# Side-chain replacements in a minibinder against a bacterial ArsR family regulator

The target, a bacterial DNA-binding transcriptional regulator of the ArsR family: MRRDVFQAIADPTRREILNMIATQSLNLNTVAGNFEISRPAISKHIKILMECGLINIKQQGRERICEARLEKLNEVAEWIEQYKVFWTSKLDALETFLAKDAEESITSQSPSTPIVKSAKIKTKSKNQ

The starting minibinder, 63 residues long: SAEEKRRYLLRLKAEFDEILRRIKVLLDNAEAAGKPDDAREYRDIYALAGFMRDVVAFVIKVD

This is the structural model for those sequences.
Amino acid sequence: MRRDVFQAIADPTRREILNMIATQSLNLNTVAGNFEISRPAISKHIKILMECGLINIKQQGRERICEARLEKLNEVAEWIEQYKVFWTSKLDALETFLAKDAEESITSQSPSTPIVKSAKIKTKSKNQ
Amino acid sequence: SAEEKRRYLLRLKAEFDEILRRIKVLLDNAEAAGKPDDAREYRDIYALAGFMRDVVAFVIKVD
């Protein structure tokens, strides 16, 4: 499977599609009709959701019925937990640095730190 | 159980709410100090962490 579940739900439109069918099955035309984007664009969203296993489409008479398959969302929780650990660690380090910088500013008028390289969470000095 | 899973997801969302609050303090301080490069970087981090929180909230909503 080339698409992961997290990538599939990163798009707000795809989240809204899943929210719409989370508690009820709807025919494909009804789902598509609730969006103001082009029919090819909504069809692409639906294809992405099918390929990751988040929806299933069944033929029922002349209708195609969209059903949510939300058990796949368990993968997202594990990935998000890793991000939580990462952000908490980076913020702890940054807050520690800023507390020391504030103490140094009170006792000294030296320039604090120059601009540093970009990162996900930034400190203004090179803490190690 | 479904209840344990929901409790876990609610805790995870609350942890991201706290992460966002901590980043917001950094952003506000950088703006008040007139440090636009710092503020821009904190906004980018805030947006990314906010996205993660929104995903957790979505999982809770549809689960």

The site was a mostly helical surface of the target, with hydrophobic residues such as Ile9, Leu18, Leu73, Ile80, Trp87 and Leu91 lying among charged ones such as Arg15, Glu81, Lys84, Asp92 and Glu95. The binder laid two helices across it.

All structures here were computed, and every effect on binding is a prediction drawn from the modelled interface, with nothing measured. Each design was made from, and compared with, the best sequence so far, called the parent sequence.

## 1. Aspartate 38 to histidine

Asp38, in the binder's second helix, had no consistent contact with the target. Replacing it with histidine was predicted to have essentially no effect on binding. His38 found no steady partner either, which probably explains the result, and the parent sequence stayed as it was.

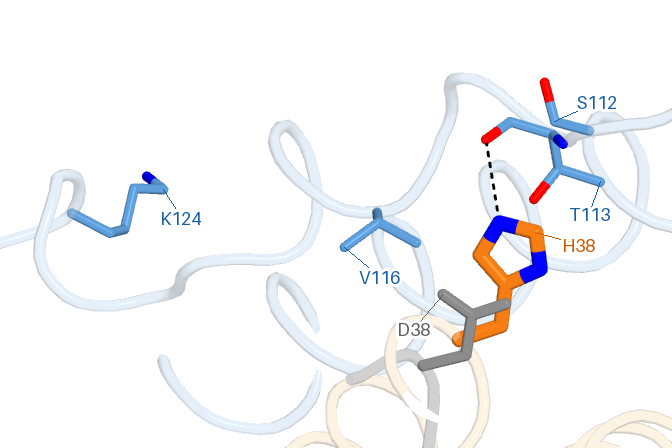
Aspartate 38 (gray) to histidine (orange), with target residues Ser112, Thr113, Val116 and Lys124 in blue. In every panel, a dashed line is a polar contact in that particular model; the description keeps to bonds found in a majority of the models.

## 2. Phenylalanine 16 to threonine and phenylalanine 58 to methionine

Phe16, in the binder's first helix, lay against target Ile80, Lys84 and Trp87, while Phe58, in the second, met target Ile9, Arg15, Leu18 and Leu73. The double variant showed poorer predicted binding. It could not be placed reliably on the target. Losing both aromatic rings plausibly cost hydrophobic packing, but neither replacement could be singled out.

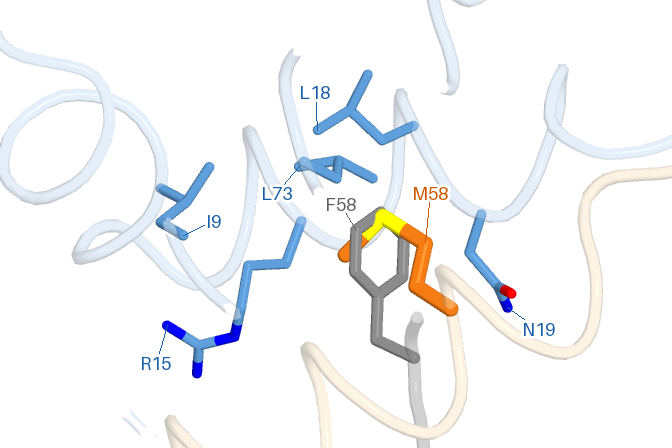
Phenylalanine 58 to methionine, with target Ile9, Arg15, Leu18 and Leu73.

## 3. Isoleucine 19 to valine and phenylalanine 58 to methionine

The same replacement of binder Phe58 was paired with a shortening of Ile19, which reached from the first helix to target Lys84, Trp87 and Leu91. The predicted effect was a looser hold, again without a trustworthy model of the complex. Methionine 58 was a suspect, being shared with design 2, but it was never tested alone.

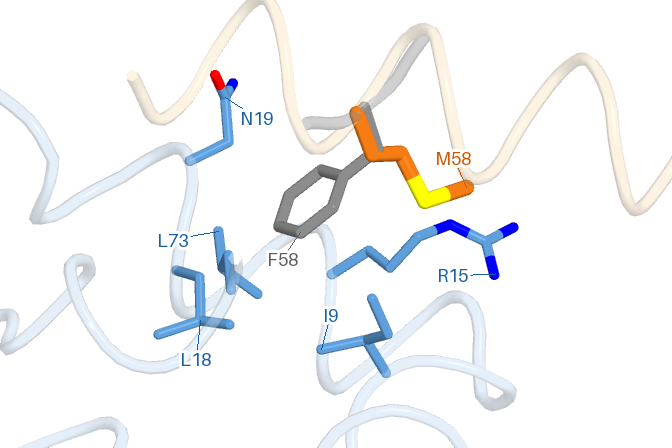
Phenylalanine 58 to methionine, overlaid on the parent's pose, with target Ile9, Arg15, Leu18 and Leu73.

## 4. Arginine 22 to asparagine and aspartate 38 to asparagine

Arg22, in the binder's first helix, rested on target Leu91 and formed salt bridges with target Asp92 and Glu95. Binder Asp38 had no regular partner. With both changed to asparagine, the binder appeared in the prediction to bind far less tightly. Its placement was uncertain, but a short, neutral side chain at position 22 could not have kept the salt bridges, which may have contributed.

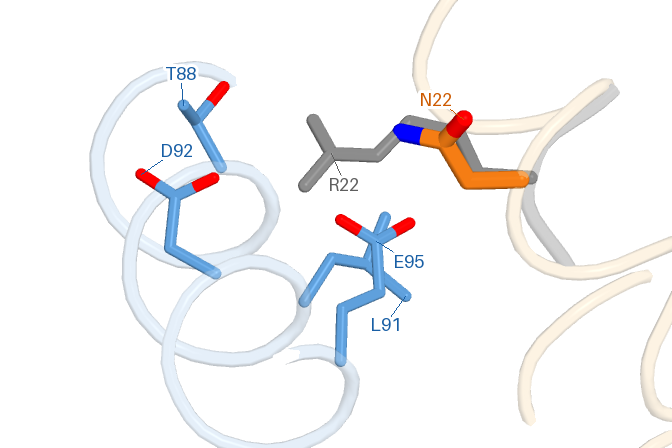
Arginine 22 to asparagine, overlaid on the parent's pose, with target Leu91, Asp92 and Glu95.

## 5. Methionine 52 to glutamate

Met52, in the binder's second helix, touched target Phe6, Ile80 and Tyr83. Replacing it with glutamate greatly improved predicted binding, and this design became the parent sequence.

Glu52 gave up target Phe6, stayed against Ile80 and Tyr83, and added a hydrogen bond to Trp87. Binder Ala49 also settled against that tryptophan. Glutamate probably suited the spot because its methylene groups could preserve some packing while its carboxylate accepted a hydrogen bond from the indole NH.

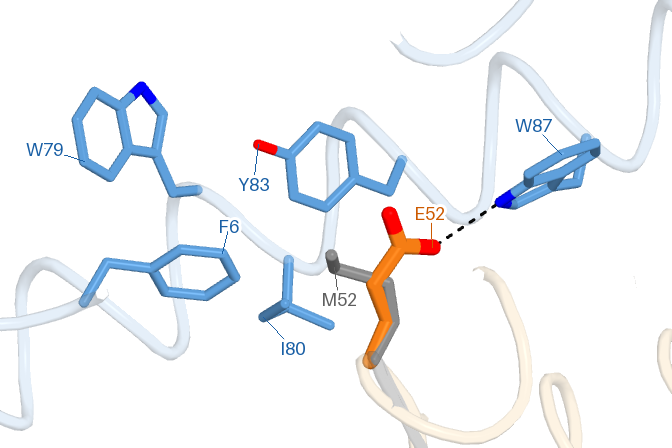
Methionine 52 to glutamate, with target Phe6, Ile80, Tyr83 and Trp87.

## 6. Phenylalanine 58 to threonine

In the new parent sequence, binder Phe58 sat against target Ile9, Arg15 and Leu18. The threonine variant showed much poorer predicted binding. Thr58 reached only target Leu18, suggesting that it was too small to fill the space left by the ring.

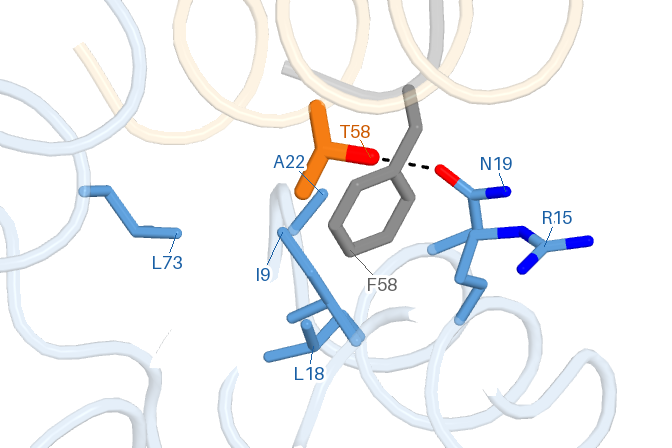
Phenylalanine 58 to threonine, with target Ile9, Arg15, Leu18 and Leu73.

## 7. Phenylalanine 58 to tyrosine

This replacement added a hydroxyl to the same ring, beside target Ile9, Arg15 and Leu18. The computed hold on the target was looser. Tyr58 lay against target Arg15 and Asn19, hydrogen bonding to Asn19 and the Arg15 backbone, but left Ile9 and Leu18. The new polar contacts apparently did not repay the lost hydrophobic ones.

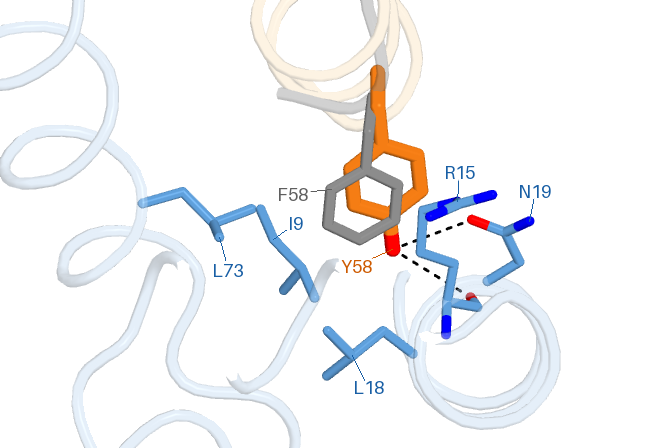
Phenylalanine 58 to tyrosine, with target Ile9, Arg15, Leu18 and Asn19.

## 8. Phenylalanine 51 to tyrosine

Phe51, in the binder's second helix, covered target Phe6 and Ala10. With tyrosine there, the binder was predicted to bind about as tightly, and the replacement was not kept. Tyr51 retained those contacts and hydrogen bonded to the backbone of target Phe6. That bond may only have offset the cost of taking the hydroxyl out of water.

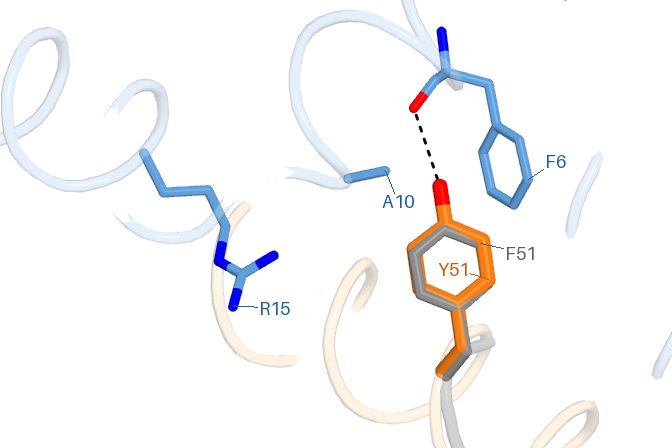
Phenylalanine 51 to tyrosine, with target Phe6, Ala10 and Arg15.

## 9. Phenylalanine 58 to glutamate

Here an acidic side chain replaced the binder ring that met target Ile9, Arg15 and Leu18. The replacement sharply weakened predicted binding, and no dependable arrangement of the complex emerged. Despite the nearby arginine, a carboxylate was probably a poor match for this largely hydrophobic patch.

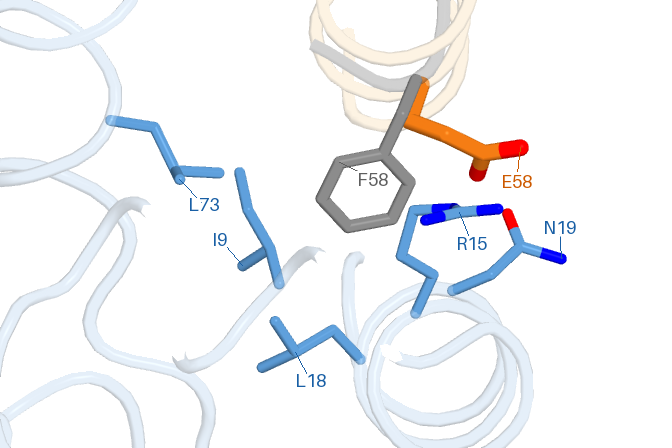
Phenylalanine 58 to glutamate, overlaid on the parent's pose, with target Ile9, Arg15 and Leu18.

## 10. Valine 59 to methionine

Val59, near the end of the binder's second helix, only grazed target Leu73. The methionine variant showed better predicted binding and became the parent sequence, with Glu52 retained.

Met59 nestled against target Leu73, Val76 and Ala77, and binder Val55 gained contact with target Ile80. The longer, flexible side chain seems to have filled hydrophobic space that valine could not reach.

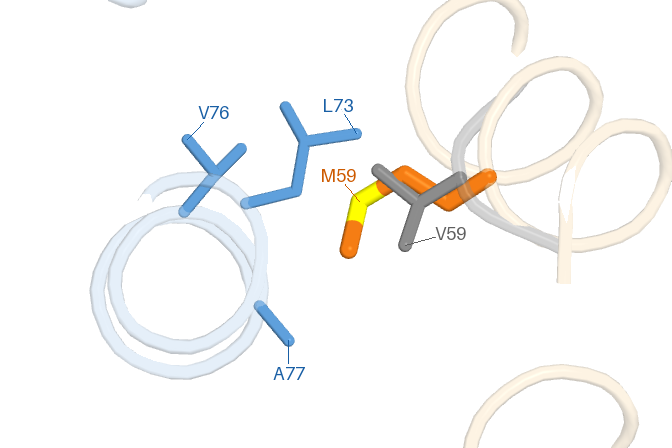
Valine 59 to methionine, with target Leu73, Val76 and Ala77.

## 11. Tyrosine 8 to arginine and phenylalanine 16 to isoleucine

In the binder's first helix, Tyr8 hydrogen bonded to target Glu81, and Phe16 now touched target Ile80, Tyr83, Lys84 and Trp87. Changing both gave a looser predicted hold.

Arg8 found no lasting partner, and Ile16 merely brushed target Ile80. Binder Leu48, Ala49 and Glu52 also lost their interactions with target Trp87. The phenyl ring may have helped organize that region, though the two replacements were not separated.

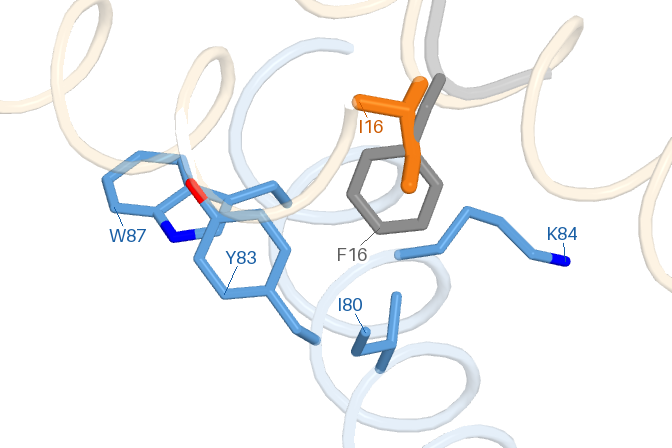
Phenylalanine 16 to isoleucine, with target Ile80, Tyr83, Lys84 and Trp87.

## 12. Lysine 61 to arginine

Lys61, near the binder's C terminus, leaned on target Asn19. With arginine, the modelled binder appeared to bind about as tightly, so the parent sequence was unchanged. Arg61 made only glancing contact with that asparagine, suggesting that close packing there mattered little.

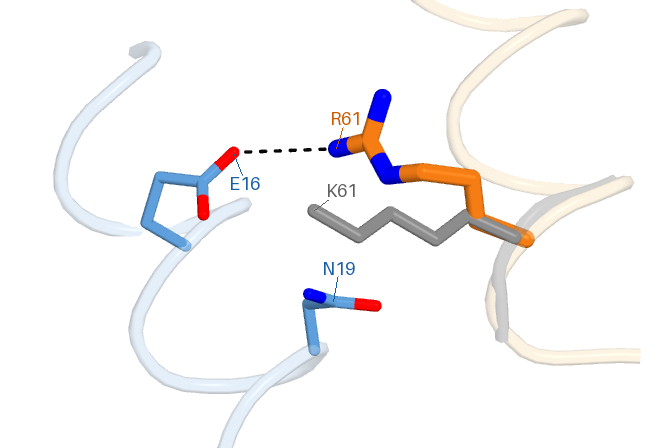
Lysine 61 to arginine, with target Glu16 and Asn19.

## 13. Leucine 48 to tryptophan and phenylalanine 58 to isoleucine

In the binder's second helix, Leu48 touched target Trp87, and Phe58 met target Ile9, Arg15, Leu18 and Leu73. Together, the replacements greatly weakened predicted binding.

Trp48 reached target Tyr83 as well as Trp87, while Ile58 traded target Ile9 for Asn19. Binder Phe16 lost target Tyr83, and binder Met59 lost target Val76. The contacts alone did not explain so large a drop, though crowding at position 48 or a poorer fit at 58 could have contributed.

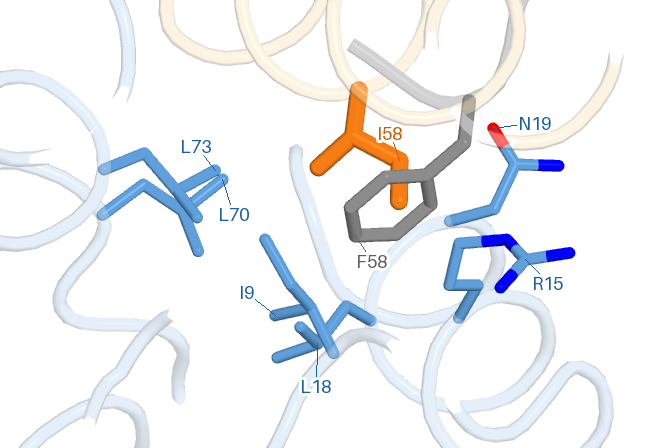
Phenylalanine 58 to isoleucine, with target Ile9, Arg15, Leu18, Asn19 and Leu73.

## 14. Alanine 49 to isoleucine

Ala49, in the binder's second helix, sat against target Trp87. The isoleucine variant showed poorer predicted binding. Ile49 still touched the tryptophan, but binder Phe16 no longer did, so the extra bulk probably disturbed the packing around the indole.

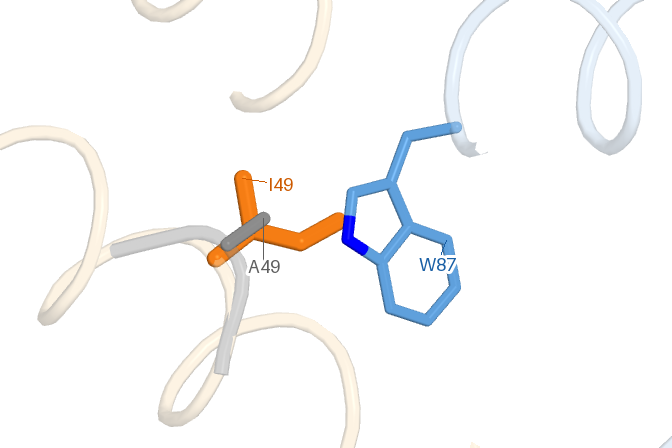
Alanine 49 to isoleucine, with target Trp87.

## 15. Alanine 49 to phenylalanine and lysine 61 to serine

This design enlarged binder Ala49, beside target Trp87, and shortened binder Lys61, beside target Asn19. The predicted hold was far looser.

Ser61 hydrogen bonded to the asparagine and Phe49 touched the tryptophan, but binder Phe16 and Ile19 both lost target Trp87, and Phe16 also lost target Tyr83. This resembled the crowding inferred in design 14, although serine may have shared the blame.

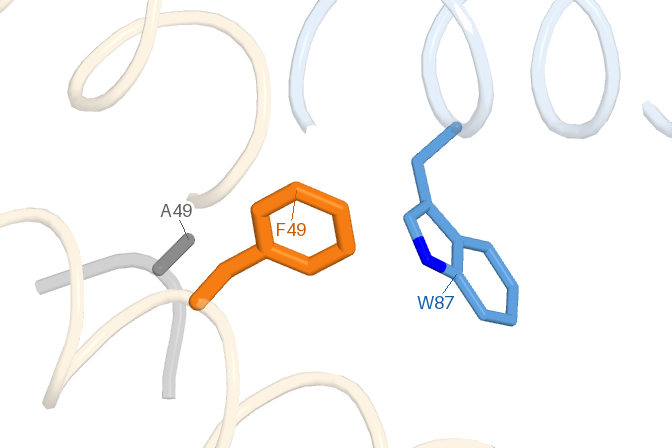
Alanine 49 to phenylalanine, with target Trp87.

## 16. Isoleucine 19 to aspartate and methionine 59 to tyrosine

Binder Ile19 lay against target Lys84, Trp87 and Leu91, and binder Met59 against target Leu73, Val76 and Ala77. With both replaced, the binder was expected to bind much less tightly. Its position on the target was unresolved. A buried charge at 19 and an oversized ring at 59 were both plausible causes.

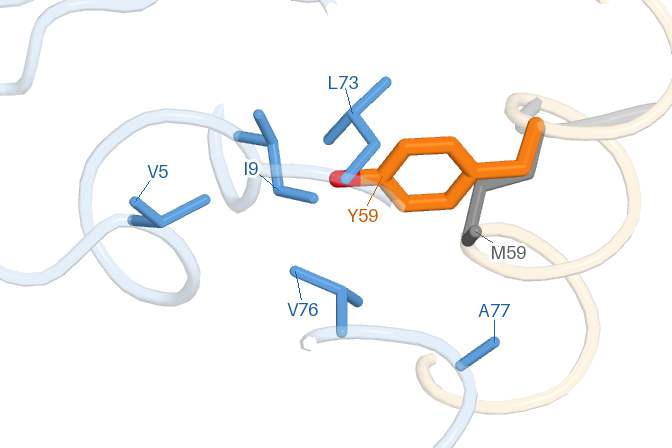
Methionine 59 to tyrosine, overlaid on the parent's pose, with target Leu73, Val76 and Ala77.

## 17. Aspartate 54 to glutamate and valine 55 to isoleucine

In the binder's second helix, Asp54 scarcely reached target Arg15, and Val55 touched target Ile9 and Ile80. Lengthening each by one carbon improved predicted binding, and both replacements were kept.

Glu54 lay along target Arg15 and formed a salt bridge with it, while Ile55 kept target Ile9 and exchanged Ile80 for Arg15. Better reach toward the arginine probably helped, but the credit belonged to the pair.

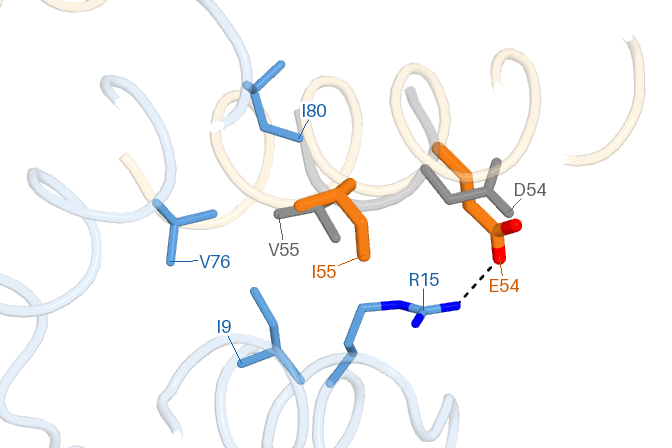
Aspartate 54 to glutamate and valine 55 to isoleucine, with target Ile9, Arg15, Val76 and Ile80.

## What this target wants from a binder

Design 17 was the best overall, with far better predicted binding than the start and a confidently modelled interface. It carried methionine 52 to glutamate, aspartate 54 to glutamate, valine 55 to isoleucine and valine 59 to methionine.

Its sequence: SAEEKRRYLLRLKAEFDEILRRIKVLLDNAEAAGKPDDAREYRDIYALAGFEREIVAFMIKVD

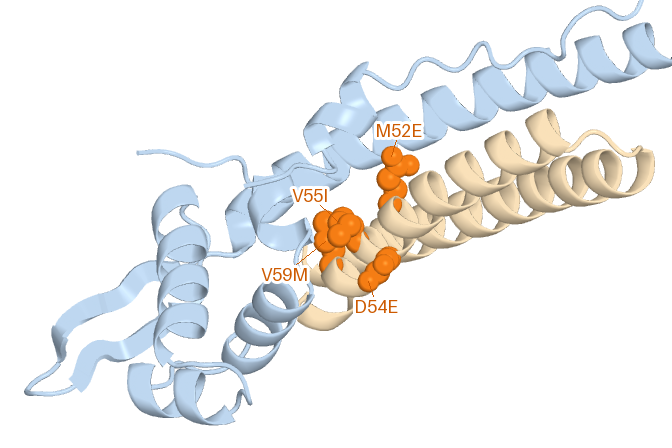
The whole final complex, with the target pale blue, the binder pale orange and the side chains that differ from the start as orange spheres.

Around target Trp87, the predictions favor a snug hydrophobic cluster with a well-placed hydrogen bond acceptor. On the binder, that means Phe16 and Ile19 for packing, a small alanine at 49, and glutamate at 52. Nearby, they appear to favor binder Arg22 facing target Asp92 and Glu95. The evidence for positions 16, 19 and 22 came only from paired replacements, so it is less certain.

At the other end of the site, they favor binder Phe58 against target Ile9 and Leu18, and a long, flexible hydrophobic side chain such as methionine at 59. Binder Glu54 and Ile55 are favored together beside target Arg15. The single replacements tried at binder positions 38, 51 and 61 made little difference.

The predictions argue against bulk at binder position 49, against small, hydroxyl-bearing or acidic side chains at 58, and against giving up hydrophobic packing simply to gain hydrogen bonds.